Designing a minibinder against an Enterobacterales DUF3757 protein

The target is a DUF3757 domain-containing protein from Enterobacterales.

Target sequence: MKKIVTMIIVASSLGFSLTSQATENCPALNKIAGASGVFRADGINGEWRGVLQGIIAEKAALQSFEMVLAIQESQTAPSKFQHCTYLVDDDKTLDMKFVLKNENEREFTIQTVGNLWKKEDGPFGLIYDACEKTAPENCIFTVDH

Starting binder: MTKEERERAERFAEEVLEVLKENPDANPEKIMDKLIRREYPDIKAPPFKVVRAARELIKKALQ

Predicted complex (target, then binder):
Amino acid sequence: MKKIVTMIIVASSLGFSLTSQATENCPALNKIAGASGVFRADGINGEWRGVLQGIIAEKAALQSFEMVLAIQESQTAPSKFQHCTYLVDDDKTLDMKFVLKNENEREFTIQTVGNLWKKEDGPFGLIYDACEKTAPENCIFTVDH
Amino acid sequence: MTKEERERAERFAEEVLEVLKENPDANPEKIMDKLIRREYPDIKAPPFKVVRAARELIKKALQ
């Protein structure tokens, strides 16, 4: 009986889709590097980026995670990722966008993971998919494709 | 929410309620849609927290 690990080699091929770990989450504050109003963090298959306009980064340290937002254009439409939002100070927030590896910045859709995401009706018949009031690492999603 | 976002939500709710006074049969959600489109013409970054807060204020005022 020579199962030869031929199955294991085939599993390695299947591993491309599974080991790519399409799961992403909003970056924890201690993973976000910032300088001169430009903020970055690593994702699994991309990079988080945010820019504060008109603020010196030394005075605008990130304070807390607020939420992540994705938007459905209708009840049956896929959820288009928007950003993770962080509080900077009492009057300012930072939106961090996700840029897929080896791609120009573009729209992409997601599947939300877990039960912490909530849907709310938005304007124009939009559906807001939001995750908030939790650690940013708990707001998990996968990127479609 | 930031102070700026809260103040914006309050102004937004006041504008919707003011339009409702002049148009009592109007749908407040349609009024809100028109005002949002005017204030935020770029839909790519909808003001989620502002819209949510304004809706809560309008709901309370109409009860």

All structures and binding effects described here are computed predictions rather than measurements.

1. The first candidate carries D33→E, R37→M and F48→I. In the starting binder, D33 and R37 in helix 2 meet the target's F124 loop, while F48 in helix 3 lies against target M67, L69, E120, Y128 and A130. Would the candidate be predicted to bind more weakly than this parent, or more strongly? More strongly, most likely, and it becomes the parent. E33 and M37 preserve the loop contacts, I48 keeps target M67, L69 and Y128, and binder P46 loses its packing against Y128. A smaller hydrophobic residue may suit position 48, but no substitution can be credited alone.

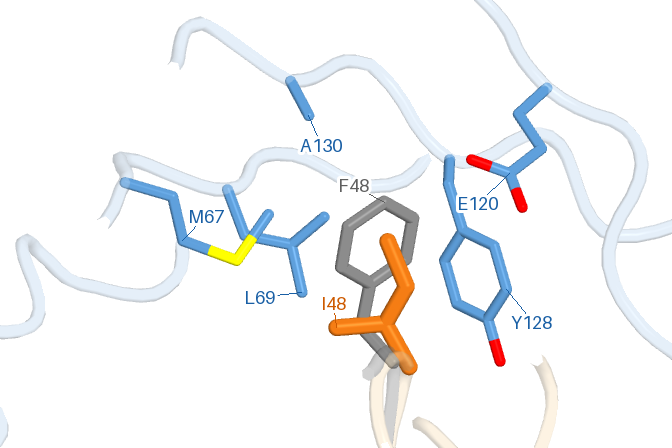
F48→I beside target M67, L69, E120, Y128 and A130, with the old side chain gray, the new one orange and target residues blue. Here and below, any dashes link polar atoms that lie close in one sampled model; the text goes by what most predictions agree on, which may be fewer bonds.

2. Binder M1 has no lasting contact, T2 rests against target D91 and K92, and I48 covers the target's hydrophobic M67 patch. Which way does predicted affinity move with M1→K, T2→D and I48→E? Sharply downward, and no reliable binding arrangement emerges. Burying a carboxylate among hydrophobic residues is probably costly, and D2 may also repel target D91.

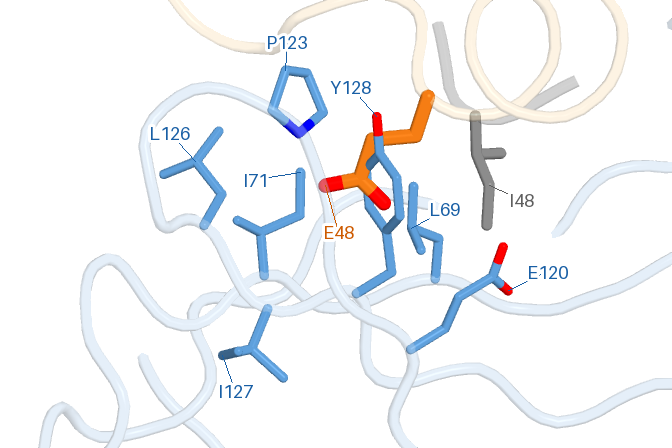
I48→E laid onto the parent's pose, near target L69, I71, E120 and Y128.

3. Binder K3 grazes target D91, I48 sits on the hydrophobic patch, and R55 hydrogen-bonds to the backbone of target D121. Does a version with K3→S, I48→A and R55→V improve on the parent's predicted binding? No, it declines steeply, leaving the binder's placement uncertain. Alanine probably underfills the patch, and valine's side chain cannot donate a hydrogen bond.

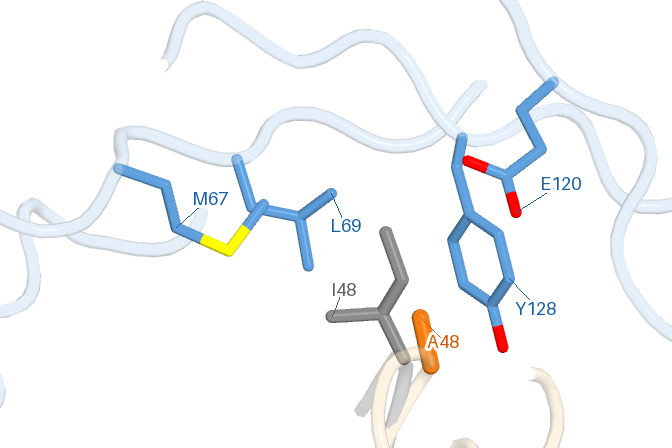
I48→A laid onto the parent's pose, near target M67, L69, E120 and Y128.

4. Binder E33 and M37 press against target F124, and E33 and R55 hydrogen-bond to the target's backbone. Would E33→W, M37→I and R55→L make modelled binding weaker or stronger? Much weaker, most likely, with no convincing complex. Lost polar contacts could be responsible, as could tryptophan crowding the loop.

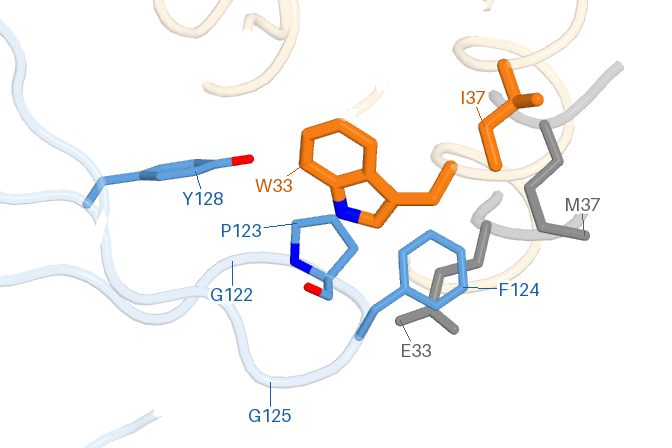
E33→W and M37→I near target P123, F124 and G125.

5. Binder T2 touches target D91 and K92, while E33 holds target P123 and F124. Where does predicted affinity go with T2→I and E33→L? Far downward, and the binder finds no dependable position. Leucine cannot hydrogen-bond as glutamate can, which may matter here, although the effect of I2 is not separated.

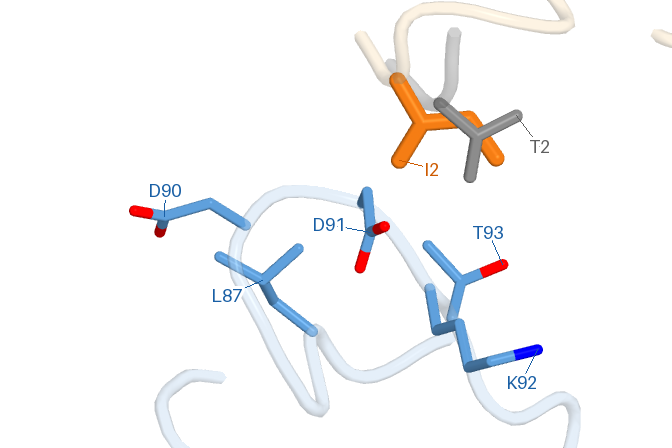
T2→I near target D90, D91 and K92.

6. In the loop before helix 3, binder K44 brushes target E107 and L126, and A45 brushes target I71 and Q82. Binder P46 nestles against target P123, F124 and L126, with a backbone hydrogen bond to Y128. Do K44→Q, A45→F and P46→I improve computed binding? No, it is on a par, and the parent stays. Q44 has no steady partner, while F45 and I46 only skim target Q82 and Y128, respectively. The contacts do not explain why this thinner packing costs so little.

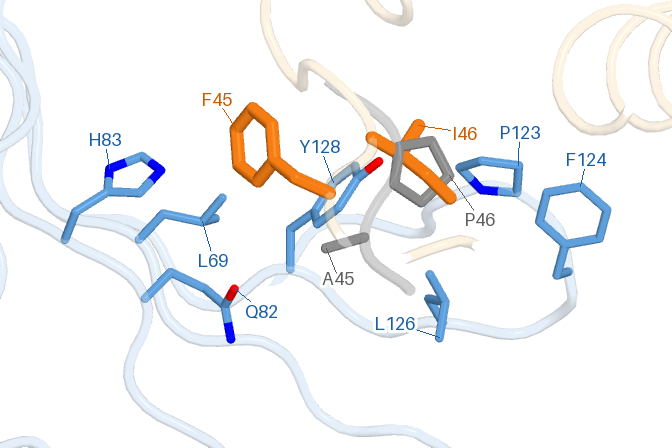
P46→I and A45→F near target Q82, P123, F124 and Y128.

7. In helix 3, K49 forms a salt bridge with target E66, and R52 pairs with target E120 and E132. Would a candidate with K49→R and R52→K be expected to bind more weakly or more strongly? Far more weakly, with no trustworthy placement. Both charges are conserved, so geometry probably matters: lysine may not span the glutamates as arginine's broad guanidinium group does. R49 could also contribute.

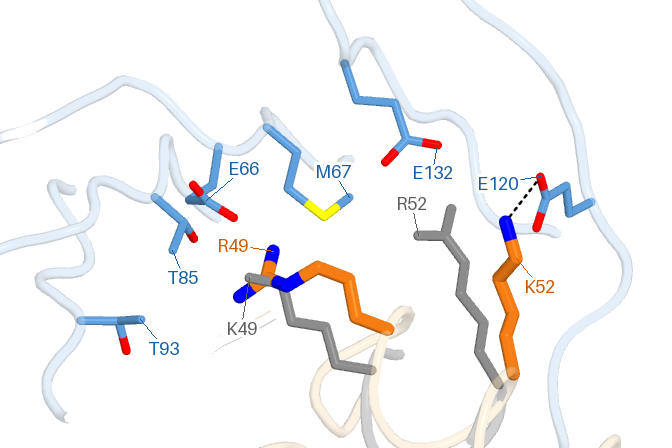
R52→K and K49→R near target E66, E120 and E132.

8. Binder K34 has no regular target contact, while K49 pairs with target E66. Which way does predicted affinity move with K34→E and K49→Q? Hardly anywhere, so the parent is kept. E34 remains unengaged, and Q49 lightly touches target M67 and E132. The salt bridge to E66 appears dispensable.

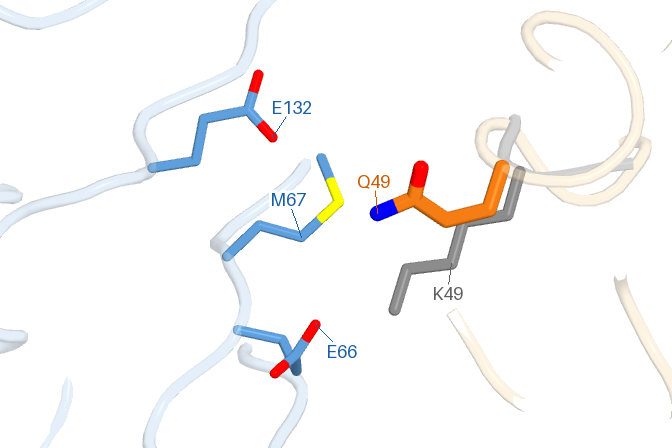
K49→Q near target E66, M67 and E132.

9. Binder M37 leans on target F124, and R55 bonds to the backbone of target D121. Is modelled binding improved by M37→L and R55→A? No, it falls greatly, and the complex is poorly defined. Every candidate so far that replaces R55 fares badly, suggesting that its hydrogen bond matters, though each carries other substitutions.

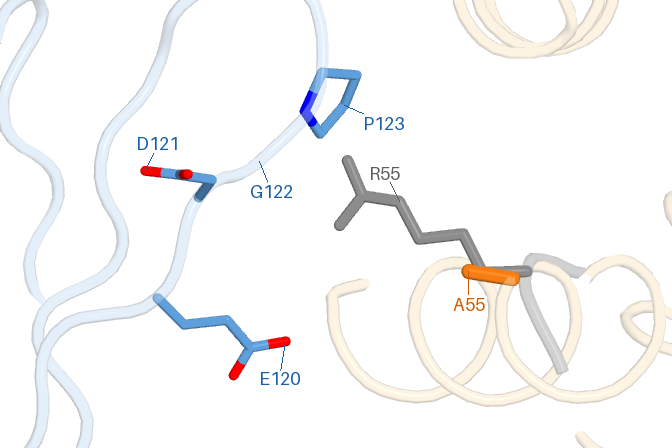
R55→A near target E120, D121, G122 and P123.

10. Binder E7 in helix 1 makes no consistent contact, and I36 in helix 2 lies against target P123 and F124. Would E7→R and I36→L weaken or strengthen predicted binding? Strengthen it, most likely, and both are carried forward. R7 gains no partner, and L36 meets the same residues as before. Leucine may fit the proline and phenyl rings better, or the added positive charge may help indirectly; the contacts do not settle it.

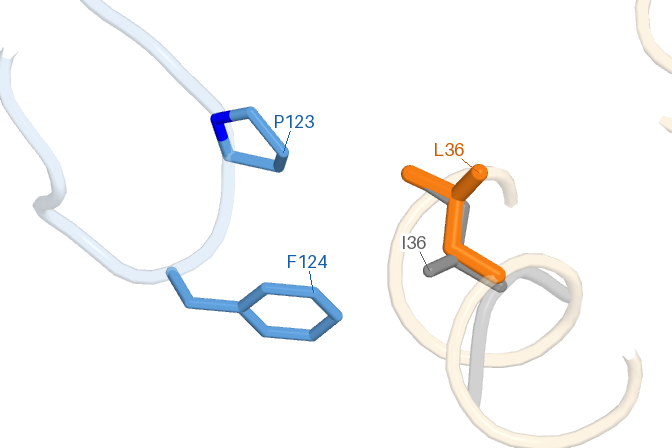
I36→L beside target P123 and F124.

11. Binder E33 and L36 now share target P123 and F124. In which direction do E33→R and L36→M take computed affinity? Steeply downward, without a credible bound arrangement. Arginine probably cannot reproduce glutamate's hydrogen bond to the F124 backbone, and flexible methionine may pack less snugly.

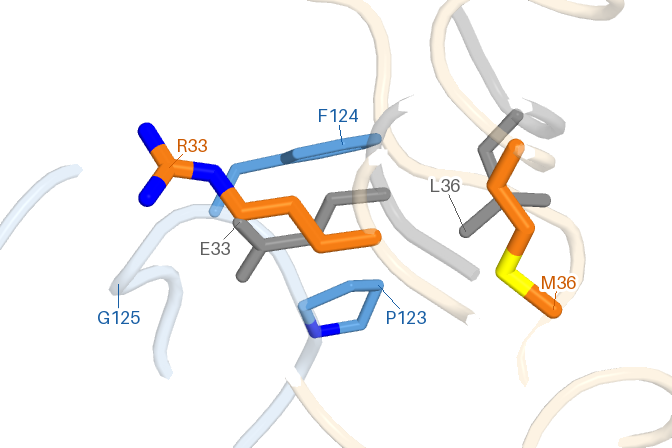
E33→R and L36→M near target P123, F124 and G125.

12. Binder R8 has no stable contact, and K49 still pairs with target E66. Compared with the parent, do R8→K and K49→N improve predicted binding? Yes, and this candidate becomes the parent. K8 stays unengaged, while N49 gives up the salt bridge and just grazes target M67. A neutral polar residue again seems acceptable here, but the contacts do not account for the gain.

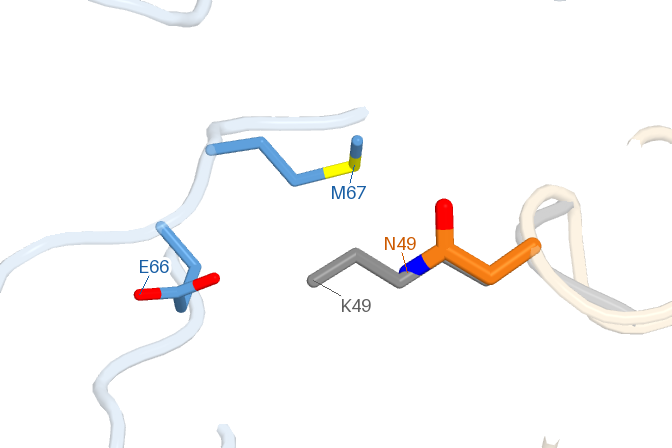
K49→N near target E66 and M67.

13. Binder K30 has no steady partner, while K44 pairs with target E107 but lies near the like charge of target K80. Would K30→S and K44→I make expected binding weaker or stronger? Probably neither, and the parent stays. S30 gains no contact, I44 skims target L126, and binder T2 and I48 lose their packing against target K92 and L69, respectively. Relief from repulsion may offset the lost interactions.

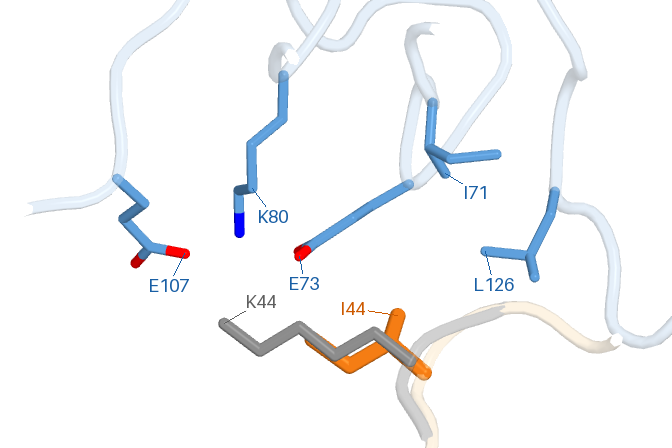
K44→I near target I71, K80, E107 and L126.

14. Binder K3 touches target D91 and makes a backbone hydrogen bond to it. Binder I48 covers target M67, L69 and Y128, and N49 brushes M67. Which way does predicted affinity move with K3→R, I48→M and N49→D? A long way down. R3 forms a salt bridge with D91, D49 still brushes M67, and M48 trades M67 and L69 for target E120 and A130. Poorer coverage of the hydrophobic patch may hurt, as may placing an acid near the target's glutamates.

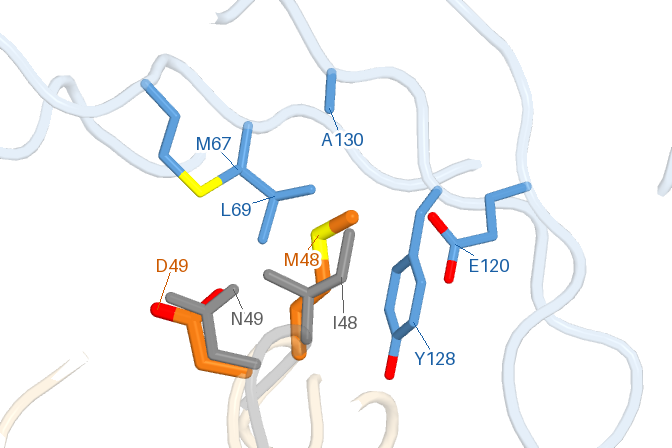
I48→M and N49→D near target M67, L69, E120, Y128 and A130.

15. Binder P41 makes no lasting contact, and K44 lies by target K80 and E107. Do P41→G and K44→I improve modelled binding over the parent? Yes, and both are kept. G41 has no partner, but I44 now settles against target I71, E73 and K80, while binder I48 loses target L69. Since K44→I brings no gain alongside K30→S, glycine may be what frees the loop to seat the isoleucine.

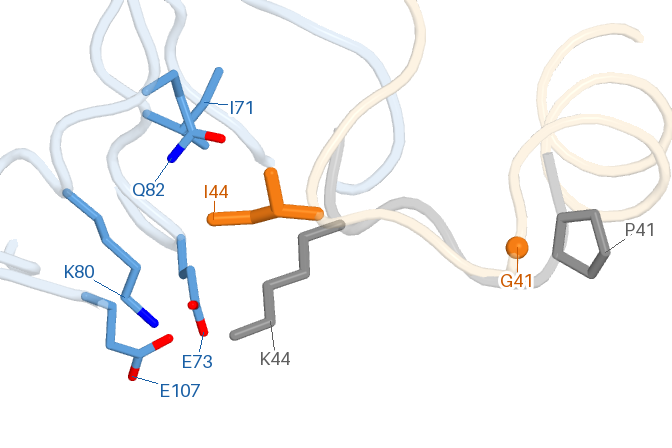
K44→I and P41→G, with target I71, E73, K80 and E107.

16. Binder R11 in helix 1 and R38 in helix 2 both lack steady target contacts. Would R11→K and R38→E give weaker or stronger predicted binding? Probably neither; it is roughly equal, and the parent stands. The new residues also stay clear of the target, which likely explains the tolerance.

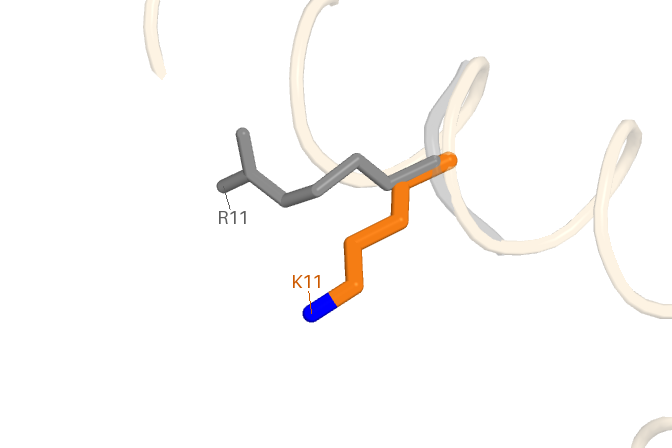
R11→K, with no target residue close enough to be drawn.

The best design overall is candidate 15, which is predicted to bind far better than the starting binder, with a confidently modelled interface. It carries E7→R, R8→K, D33→E, I36→L, R37→M, P41→G, K44→I, F48→I and K49→N.

Final binder: MTKEERRKAERFAEEVLEVLKENPDANPEKIMEKLLMREYGDIIAPPINVVRAARELIKKALQ

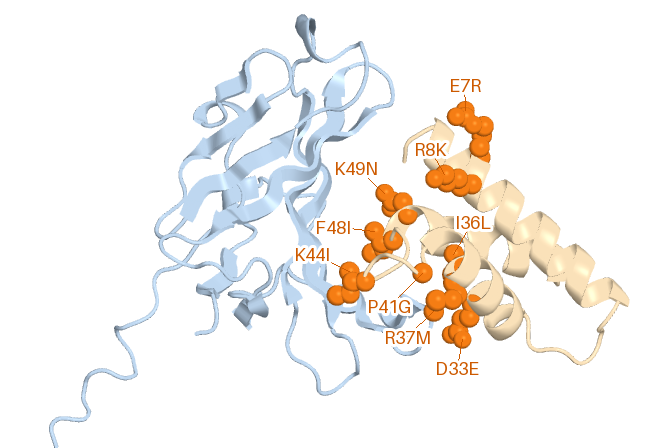
The final complex, with the target pale blue, the binder pale orange and side chains that differ from the start as orange spheres.

The predictions favor a binder that surrounds target P123 and F124 with hydrophobic side chains, here L36, M37, P46 and V51, while an acidic residue at position 33 hydrogen-bonds to the F124 backbone. Against the target's strands, they favor isoleucine at binder position 48, over target M67 and Y128, and at position 44, over target I71, when glycine occupies position 41. Arginine suits binder position 52, pairing with target E120 and E132, and position 55, reaching the backbone of target D121. Binder T2 and K3 add contact with target D91, and position 49 can be neutral and polar.

The predictions disfavor candidates with glutamate, alanine or methionine at binder position 48, with tryptophan, leucine or arginine at 33, or without R52 or R55. Each of those changes comes with other substitutions, so the blame on any single one remains an inference.